# Nanobody variants against a MoaF-like domain-containing protein

The target is a MoaF-like domain-containing protein.

Target sequence: MNASTRRPPFAGKTFEVRYDGLTALNAYDEDGRHMRYAITDGPYAGATGEVEYTWQPVAADTYAIAWQEADRATVVHIDDFAAGTSRTFFTAASLDFHRLDGSLRAV

Starting nanobody, numbered sequentially along the chain: ELQLVESGGGLVQAGGSLTVSCAASGRTISGNPVAWSRQAPGKERELVAGIWFKDITTYADTVKGRFTISRDNAKNTLYLQMNSLKPEDTAMYYCAAQPPRGRLGSSEFQYWGQGTQVTVSG

Structure prediction before any mutation:
Amino acid sequence: MNASTRRPPFAGKTFEVRYDGLTALNAYDEDGRHMRYAITDGPYAGATGEVEYTWQPVAADTYAIAWQEADRATVVHIDDFAAGTSRTFFTAASLDFHRLDGSLRAV
Amino acid sequence: ELQLVESGGGLVQAGGSLTVSCAASGRTISGNPVAWSRQAPGKERELVAGIWFKDITTYADTVKGRFTISRDNAKNTLYLQMNSLKPEDTAMYYCAAQPPRGRLGSSEFQYWGQGTQVTVSG
Repeated sequence: MNASTRRPPFAGKTFEVRYDGLTALNAYDEDGRHMRYAITDGPYAGATGEVEYTWQPVAADTYAIAWQEADRATVVHIDDFAAGTSRTFFTAASLDFHRLDGSLRAV
Repeated sequence: ELQLVESGGGLVQAGGSLTVSCAASGRTISGNPVAWSRQAPGKERELVAGIWFKDITTYADTVKGRFTISRDNAKNTLYLQMNSLKPEDTAMYYCAAQPPRGRLGSSEFQYWGQGTQVTVSG
């Protein structure tokens, strides 16, 4: 008997993430492989995208969630869904490295 | 293919009101991010208002309390009600939409209309 299809517990859900100077909505597809985002506040408001992400549990209710943007910027989230916190490591296509700390909540 | 056509622009006195509309055809705009942006001569295009996932709405600080974005899914139409208009609201107003799921990549909105001119005279 085959194992059931695995997907992360955040699949099919939408979350608001807030960092200093940036707010985004992350809508995770039911398939556990795709996420759509929209930046709704900050200097990049209006930017949207769809990514194929990978994920890994790293502690109870905490997941590493990573993807690469079309311009090859690389994003890693460390998201604690119980505590409602998000830490993001972002390497832009320019190779600038950013660390963002903020909040995460289901919407 | 999704097509967007704005209408309802015109000349209006400062303090007046105007509603601009964006008719979508070819595909539904329901469930996808939609927005109004504007561009005045010599300026960069700026996001004015958006409807995002879960129907969350946002507004630029310069229009909060004066503008209202709405969407009629049955008519496949996006609206922007503009009240208390000021001369600085003079711009070409564009509606924008993201496509349905399944297109990988990040970018600004993928579908844009041709724009409708709003001119506010004092």

All structures and effects are computed rather than measured, with each effect judged by comparing predicted interfaces.

## F to E at position 53 and E to H at position 108

These edits leave the predicted stability of the complex about the same. In the binder's CDR2 loop, F53 lies against target L25, A27, R36, Y37 and A38. E53 packs only against A27 but forms a salt bridge with R36, which may offset the lost ring. In CDR3, H108 rests on target G46, whereas E108 grazes target T48. The starting nanobody remains the working design.

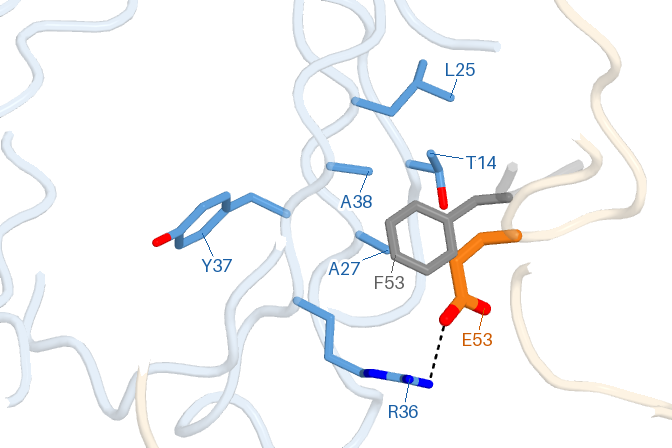
F to E at position 53 near target L25, A27 and R36, with the old side chain gray, the new one orange and target residues blue. Throughout, dashed lines are the polar contacts of just the one model drawn; some don't hold up in repeat predictions, and the text doesn't count them.

## W to S at position 52

This edit is predicted to destabilize the complex greatly. The CDR2 residue W52 covers L25, A38 and T40 on the target's strands, and with serine the model cannot place the binder reliably. A small polar group probably cannot replace the broad indole surface.

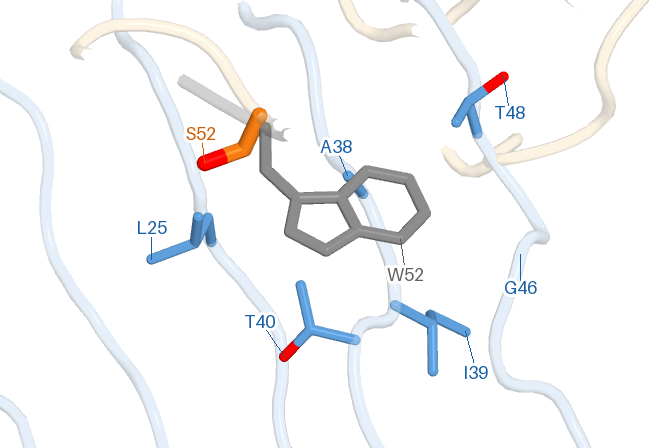
W to S at position 52, overlaid on the earlier pose near target L25, A38 and T40.

## T to L at position 58, Q to Y at position 98 and L to I at position 104

By the model, this design is far less likely to bind. Beforehand, binder T58 brushes target T40, Q98 hydrogen-bonds to target T48, and L104 lies on target E50 and V51. The variant has no dependable pose, so losing the glutamine's bond is only one possible cause.

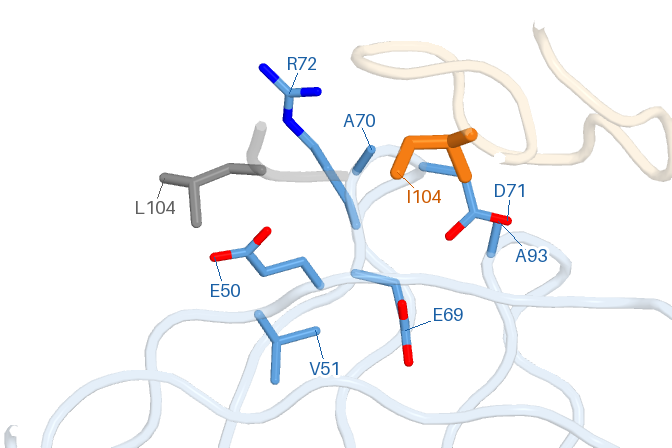
L to I at position 104, overlaid on the earlier pose near target E50 and V51.

## W to T at position 52, K to N at position 54 and Q to L at position 98

Strong destabilization is predicted. The edits remove the binder's indole, shorten the side chain touching target T14, and replace the amide that bonds to target T48 with hydrocarbon. No reliable pose emerges. Given the serine result, losing W52 may be enough to explain this.

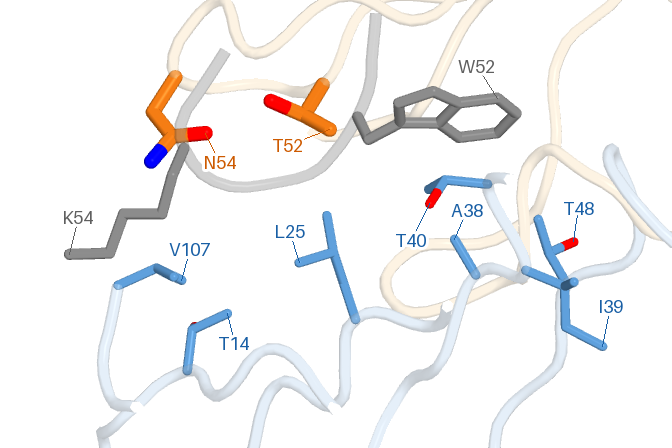
W to T at position 52 and K to N at position 54, overlaid on the earlier pose near target T14, L25 and A38.

## G to S at position 102

This single CDR3 edit is predicted to stabilize the complex greatly, and it enters the working design. Local contacts do not explain why: G102 makes a backbone hydrogen bond to target E50, which S102 hardly touches.

Elsewhere, binder W52 reaches target G46, T58 settles on target T40, and Q98 gains a backbone hydrogen bond with target R36. Binder L47, W52 and I56 lose contact with target A45, L25 and V107, respectively. Serine is less flexible than glycine and may favor a loop shape that seats the binder better.

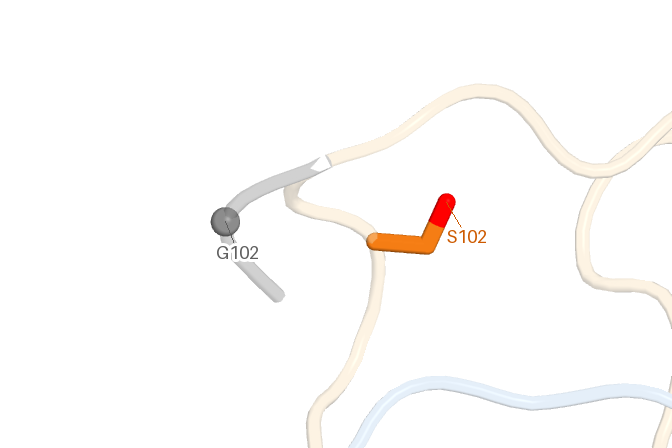
G to S at position 102, with the old binder overlaid on the new pose and no target residue near enough to draw.

## W to F at position 52, R to K at position 101 and L to F at position 104

Binding becomes far less likely, by the model. F52 keeps target A38 and T40 but trades G46 for T48. Binder R101 forms salt bridges with target D29, D31 and E50, whereas K101, despite its equal charge, finds no lasting partner. Residue 104 moves from target E50 to H34 as the pose shifts. No single edit can be blamed.

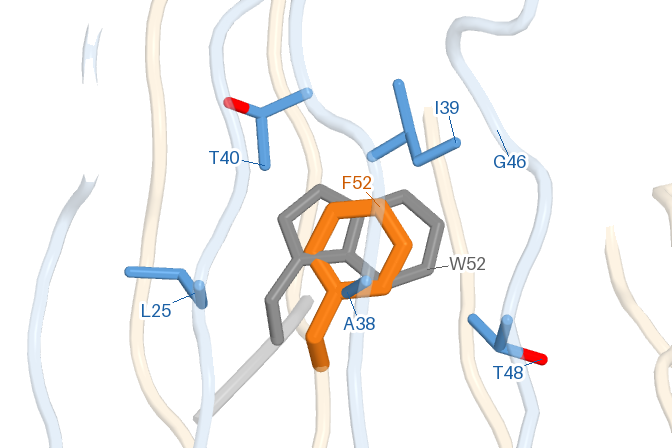
W to F at position 52 near target A38, T40, G46 and T48.

## R to K at position 103 and S to R at position 106

The pair is predicted to stabilize the complex, and both edits are carried forward. Either residue at 103 only grazes target E50. Binder S106 merely skims the surface, but the long, positive R106 makes salt bridges with target E69 and D71. These are a plausible source of the gain, although the pose also shifts: binder W52 gains target L25 and T48, while N32 loses its hydrogen bond to target R36.

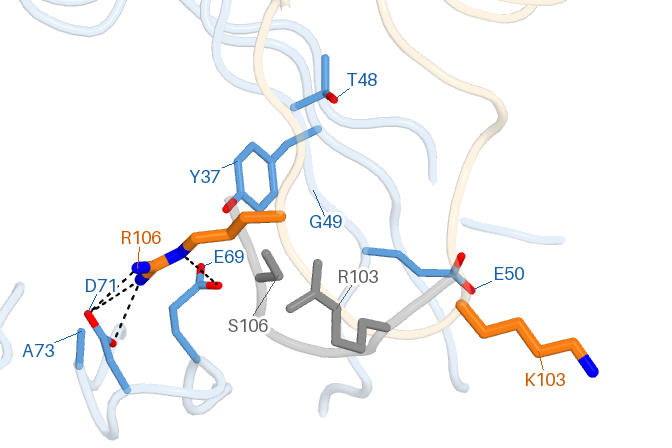
S to R at position 106 and R to K at position 103 near target E50, E69 and D71.

## I to R at position 56 and K to A at position 103

The model makes this design much less likely to bind. I56 in CDR2 sits on target T14 and L25, while R56 lies against target V107. Binder F53 also loses target L25 and A27, and K54 loses its hydrogen bond to target T14. Since A103 gives up only a faint contact, disturbed CDR2 packing is the likelier cause.

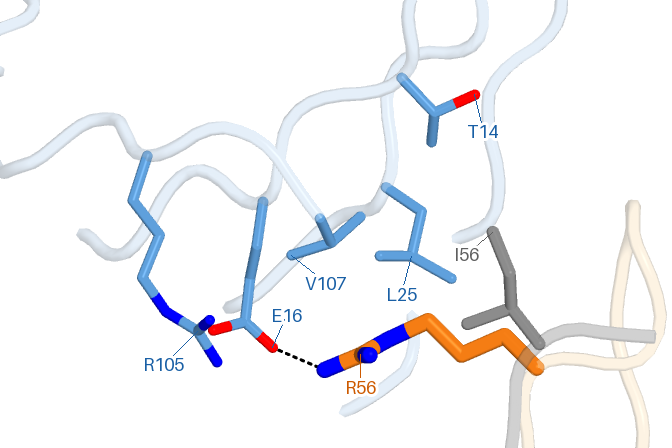
I to R at position 56 near target T14, L25 and V107.

## L to R at position 104

Predicted stability is essentially unchanged, and the working design keeps leucine. L104 lies along target E50, V51 and E52, whereas R104 scarcely reaches E50. Either that packing contributes little, or a positive charge near the glutamates compensates.

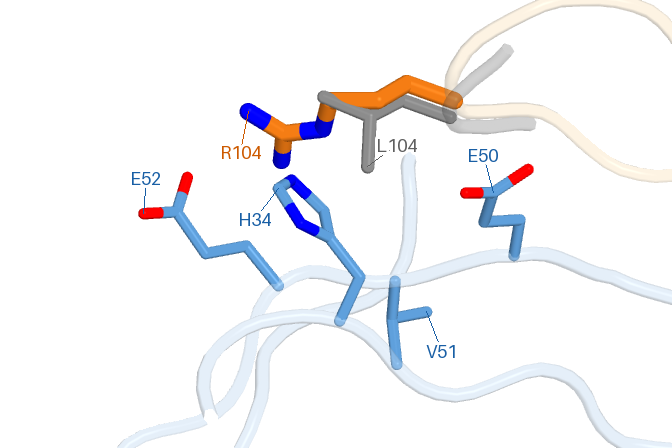
L to R at position 104 near target E50, V51 and E52.

## K to D at position 54 and E to F at position 108

This design is about as likely to bind, by the model, and is not retained. Binder residue 54 exchanges a hydrogen bond to target T14 for a salt bridge with target R36, perhaps an even trade. F108 rests on target A47 just as E108 does.

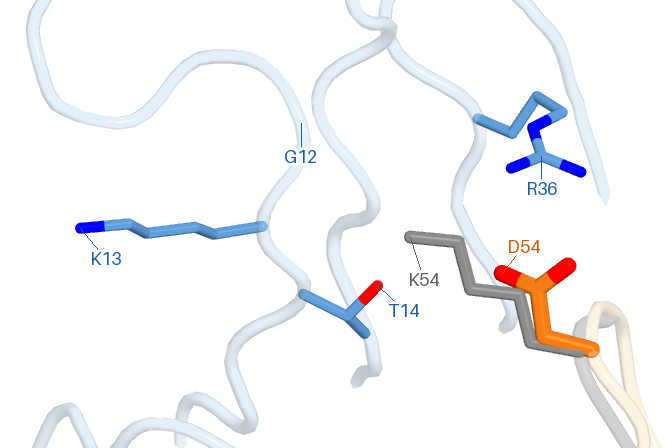
K to D at position 54 near target T14 and R36.

## L to I at position 104 and F to L at position 109

Together these edits are predicted to destabilize the complex. Binder L104 touches target E50 through E52 and F109 covers target G46, but neither replacement holds a contact. The pose shifts, and W52 loses target G46 and T48. Because position 104 tolerates arginine, the missing ring at 109 may matter more, though isoleucine's branching could also disturb the loop.

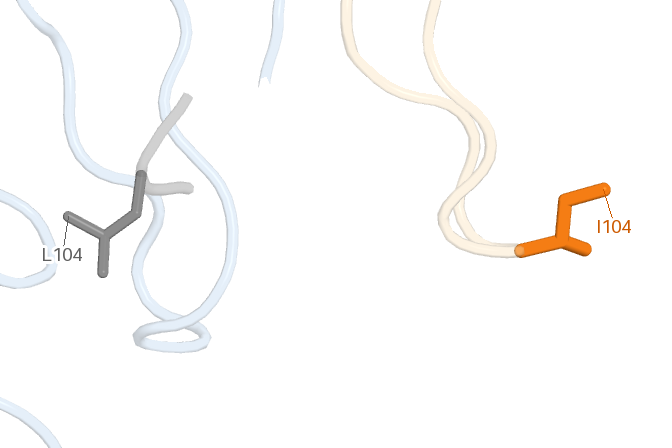
L to I at position 104, with the old binder overlaid on the new pose and no target residue near enough to draw.

## W to Y at position 52, K to N at position 54 and S to R at position 102

The predicted complex is less stable. Y52 preserves most of the tryptophan's contacts but misses target G46, and the shorter N54 loses the hydrogen bond to target T14. R102, like serine, only brushes target E50. Both CDR2 losses may contribute.

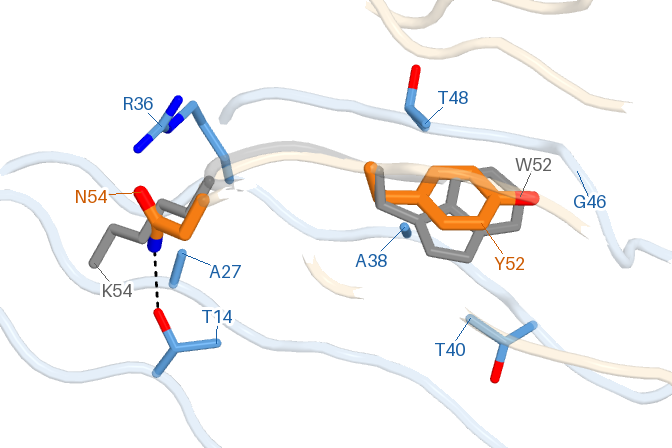
W to Y at position 52 and K to N at position 54 near target T14, A38, T40 and G46.

## I to W at position 56, L to H at position 104 and G to N at position 105

A large destabilization is predicted. The bulky W56 keeps target T14 but exchanges L25 for V107, and H104 loses leucine's packing. Binder G105 pairs backbone to backbone with target E50, a hydrogen bond that N105 lacks. Glycine may allow a close approach to this strand, although the edits are not separated.

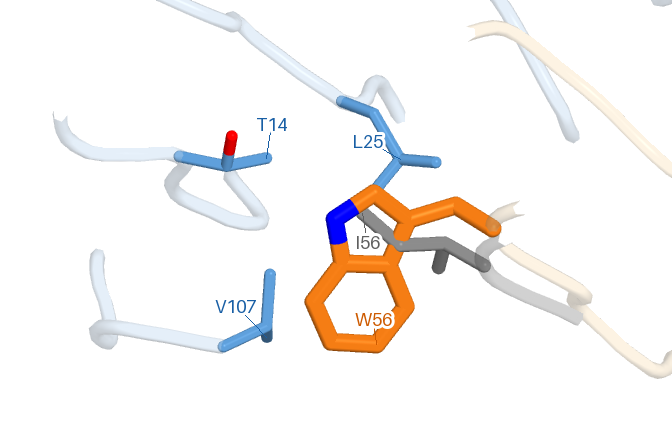
I to W at position 56 near target T14, L25 and V107.

## F to W at position 53 and R to Y at position 106

By the model, the binder becomes far less likely to bind. The larger W53 loses target L25, A27 and A38 while reaching T48. The neutral Y106 rests on target A47, giving up the salt bridges to E69 and D71. Poorer shape fit and lost charge pairing could both matter.

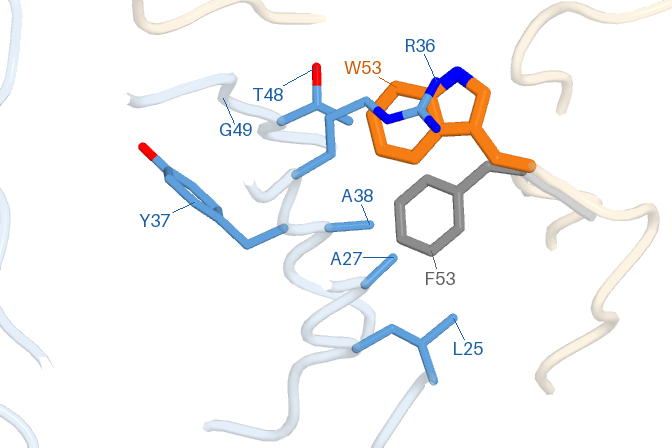
F to W at position 53 near target L25, A27, R36 and T48.

## R to P at position 101, K to R at position 103 and E to N at position 108

This combination is predicted to stabilize the complex and becomes the working design. Binder R101 forms a salt bridge with target E50 but also crowds the positive target R36. P101 has no persistent contact, yet may relieve that repulsion and stiffen CDR3. R103, the starting residue again, still grazes target E50, and residue 108 moves from target A47 to G46. Binder L104 gains a backbone hydrogen bond to target E50, while R106 loses its bridge to target E69. The gain cannot be assigned to one edit.

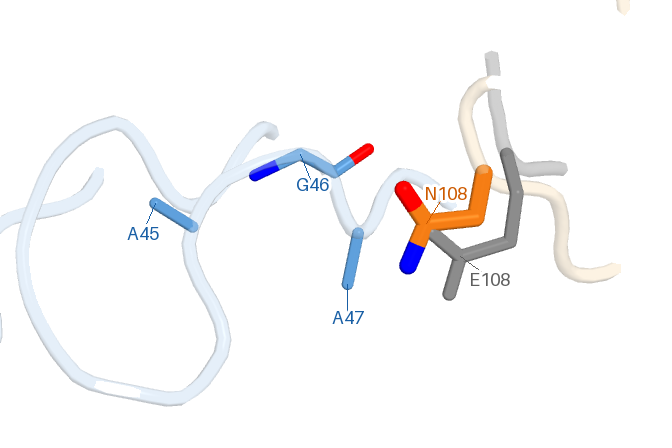
E to N at position 108 near target A45, G46 and A47.

## R to W at position 103 and R to Q at position 106

These edits sharply destabilize the modelled complex. W103 loses arginine's glancing contact with target E50, and Q106 replaces the salt bridge to target D71 with a hydrogen bond to E69. Binder L104 loses its backbone bond, and N108 leaves target G46. Removing positive charge beside this acidic surface is a likely cost.

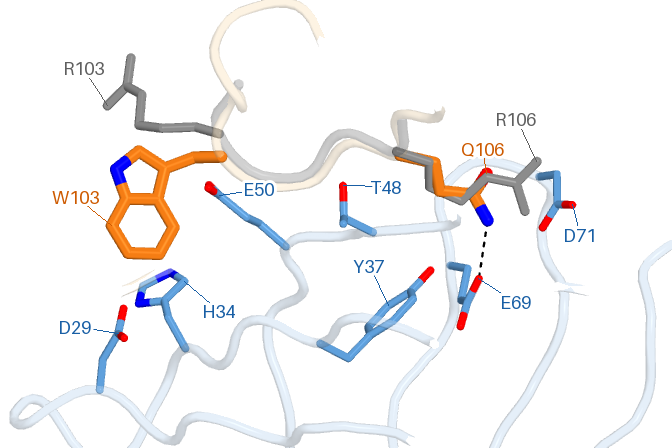
R to Q at position 106 and R to W at position 103 near target E50, E69 and D71.

## F to V at position 53, S to G at position 102 and S to I at position 107

Binding is predicted to be much less likely. Of the phenylalanine's partners, the small V53 keeps only target A27, with no salt bridge to compensate. G102 reverses an edit that is favorable alone. I107 preserves serine's backbone pairing with target T48, so the other two edits are stronger suspects.

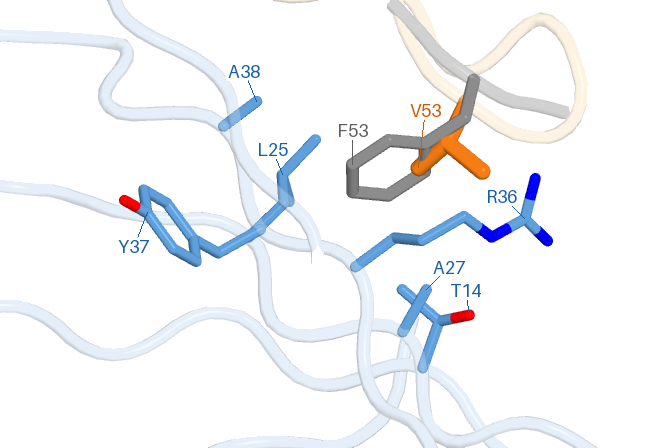
F to V at position 53 near target L25, A27, R36 and A38.

## W to Y at position 52 and N to S at position 108

The model predicts a less stable complex. Y52 touches the same target residues as W52 (L25, A38, T40 and T48), while S108 has only a marginal hold on target G46, where N108 packs. Both smaller side chains may bury less surface.

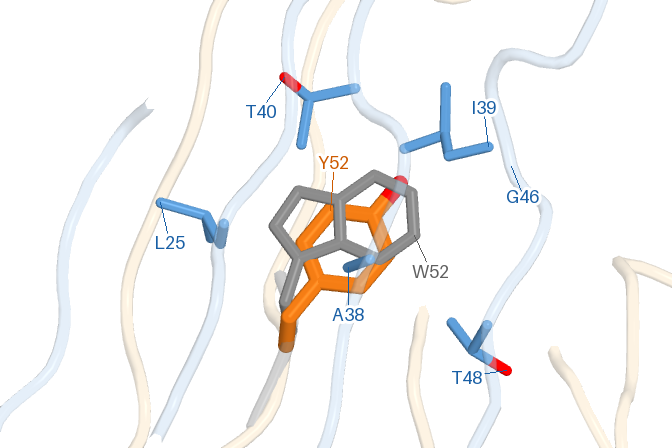
W to Y at position 52 near target L25, A38, T40 and T48.

## The final design and what the target favors

The best design carries R to P at position 101, G to S at position 102, S to R at position 106 and E to N at position 108. By the model, it is far more likely to bind than the start, and its interface is predicted with confidence.

Final sequence: ELQLVESGGGLVQAGGSLTVSCAASGRTISGNPVAWSRQAPGKERELVAGIWFKDITTYADTVKGRFTISRDNAKNTLYLQMNSLKPEDTAMYYCAAQPPPSRLGRSNFQYWGQGTQVTVSG

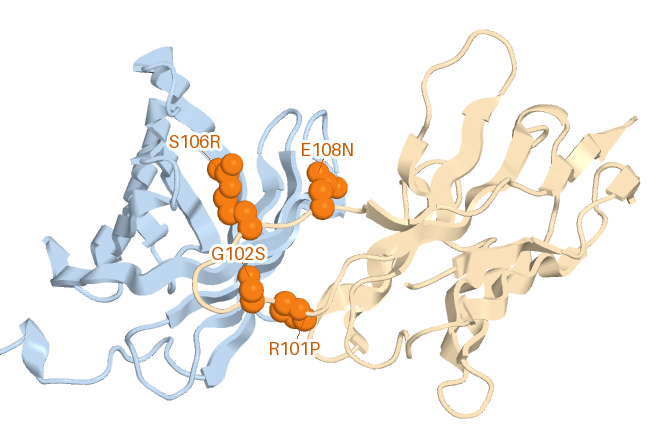
The final complex, with the target pale blue, the binder pale orange and side chains that differ from the start as orange spheres.

In CDR2, the predictions favor hydrophobic cover for the target's strands around L25, A27, A38 and T40, supplied by binder W52, F53 and I56. Every design that replaces W52 fares worse, although only serine is tested alone. Designs with valine or tryptophan at 53, or arginine or tryptophan at 56, also fall behind. An acid at 53 or 54 that pairs with target R36 appears tolerable.

In CDR3, the favored arrangement pairs the backbones of binder G105 and S107 with target E50 and T48, bonds Q98 to target T48, and lays N108 and F109 over target G46. The predictions prefer serine to glycine at binder position 102, the only gain traced to a single edit, and favor arginine at 106 facing target D71. Proline at 101 is accommodated, and positions 104 and 108 accept some variety. The predictions argue against shrinking W52, neutralizing R106 or disrupting the loop's backbone pairing with the target.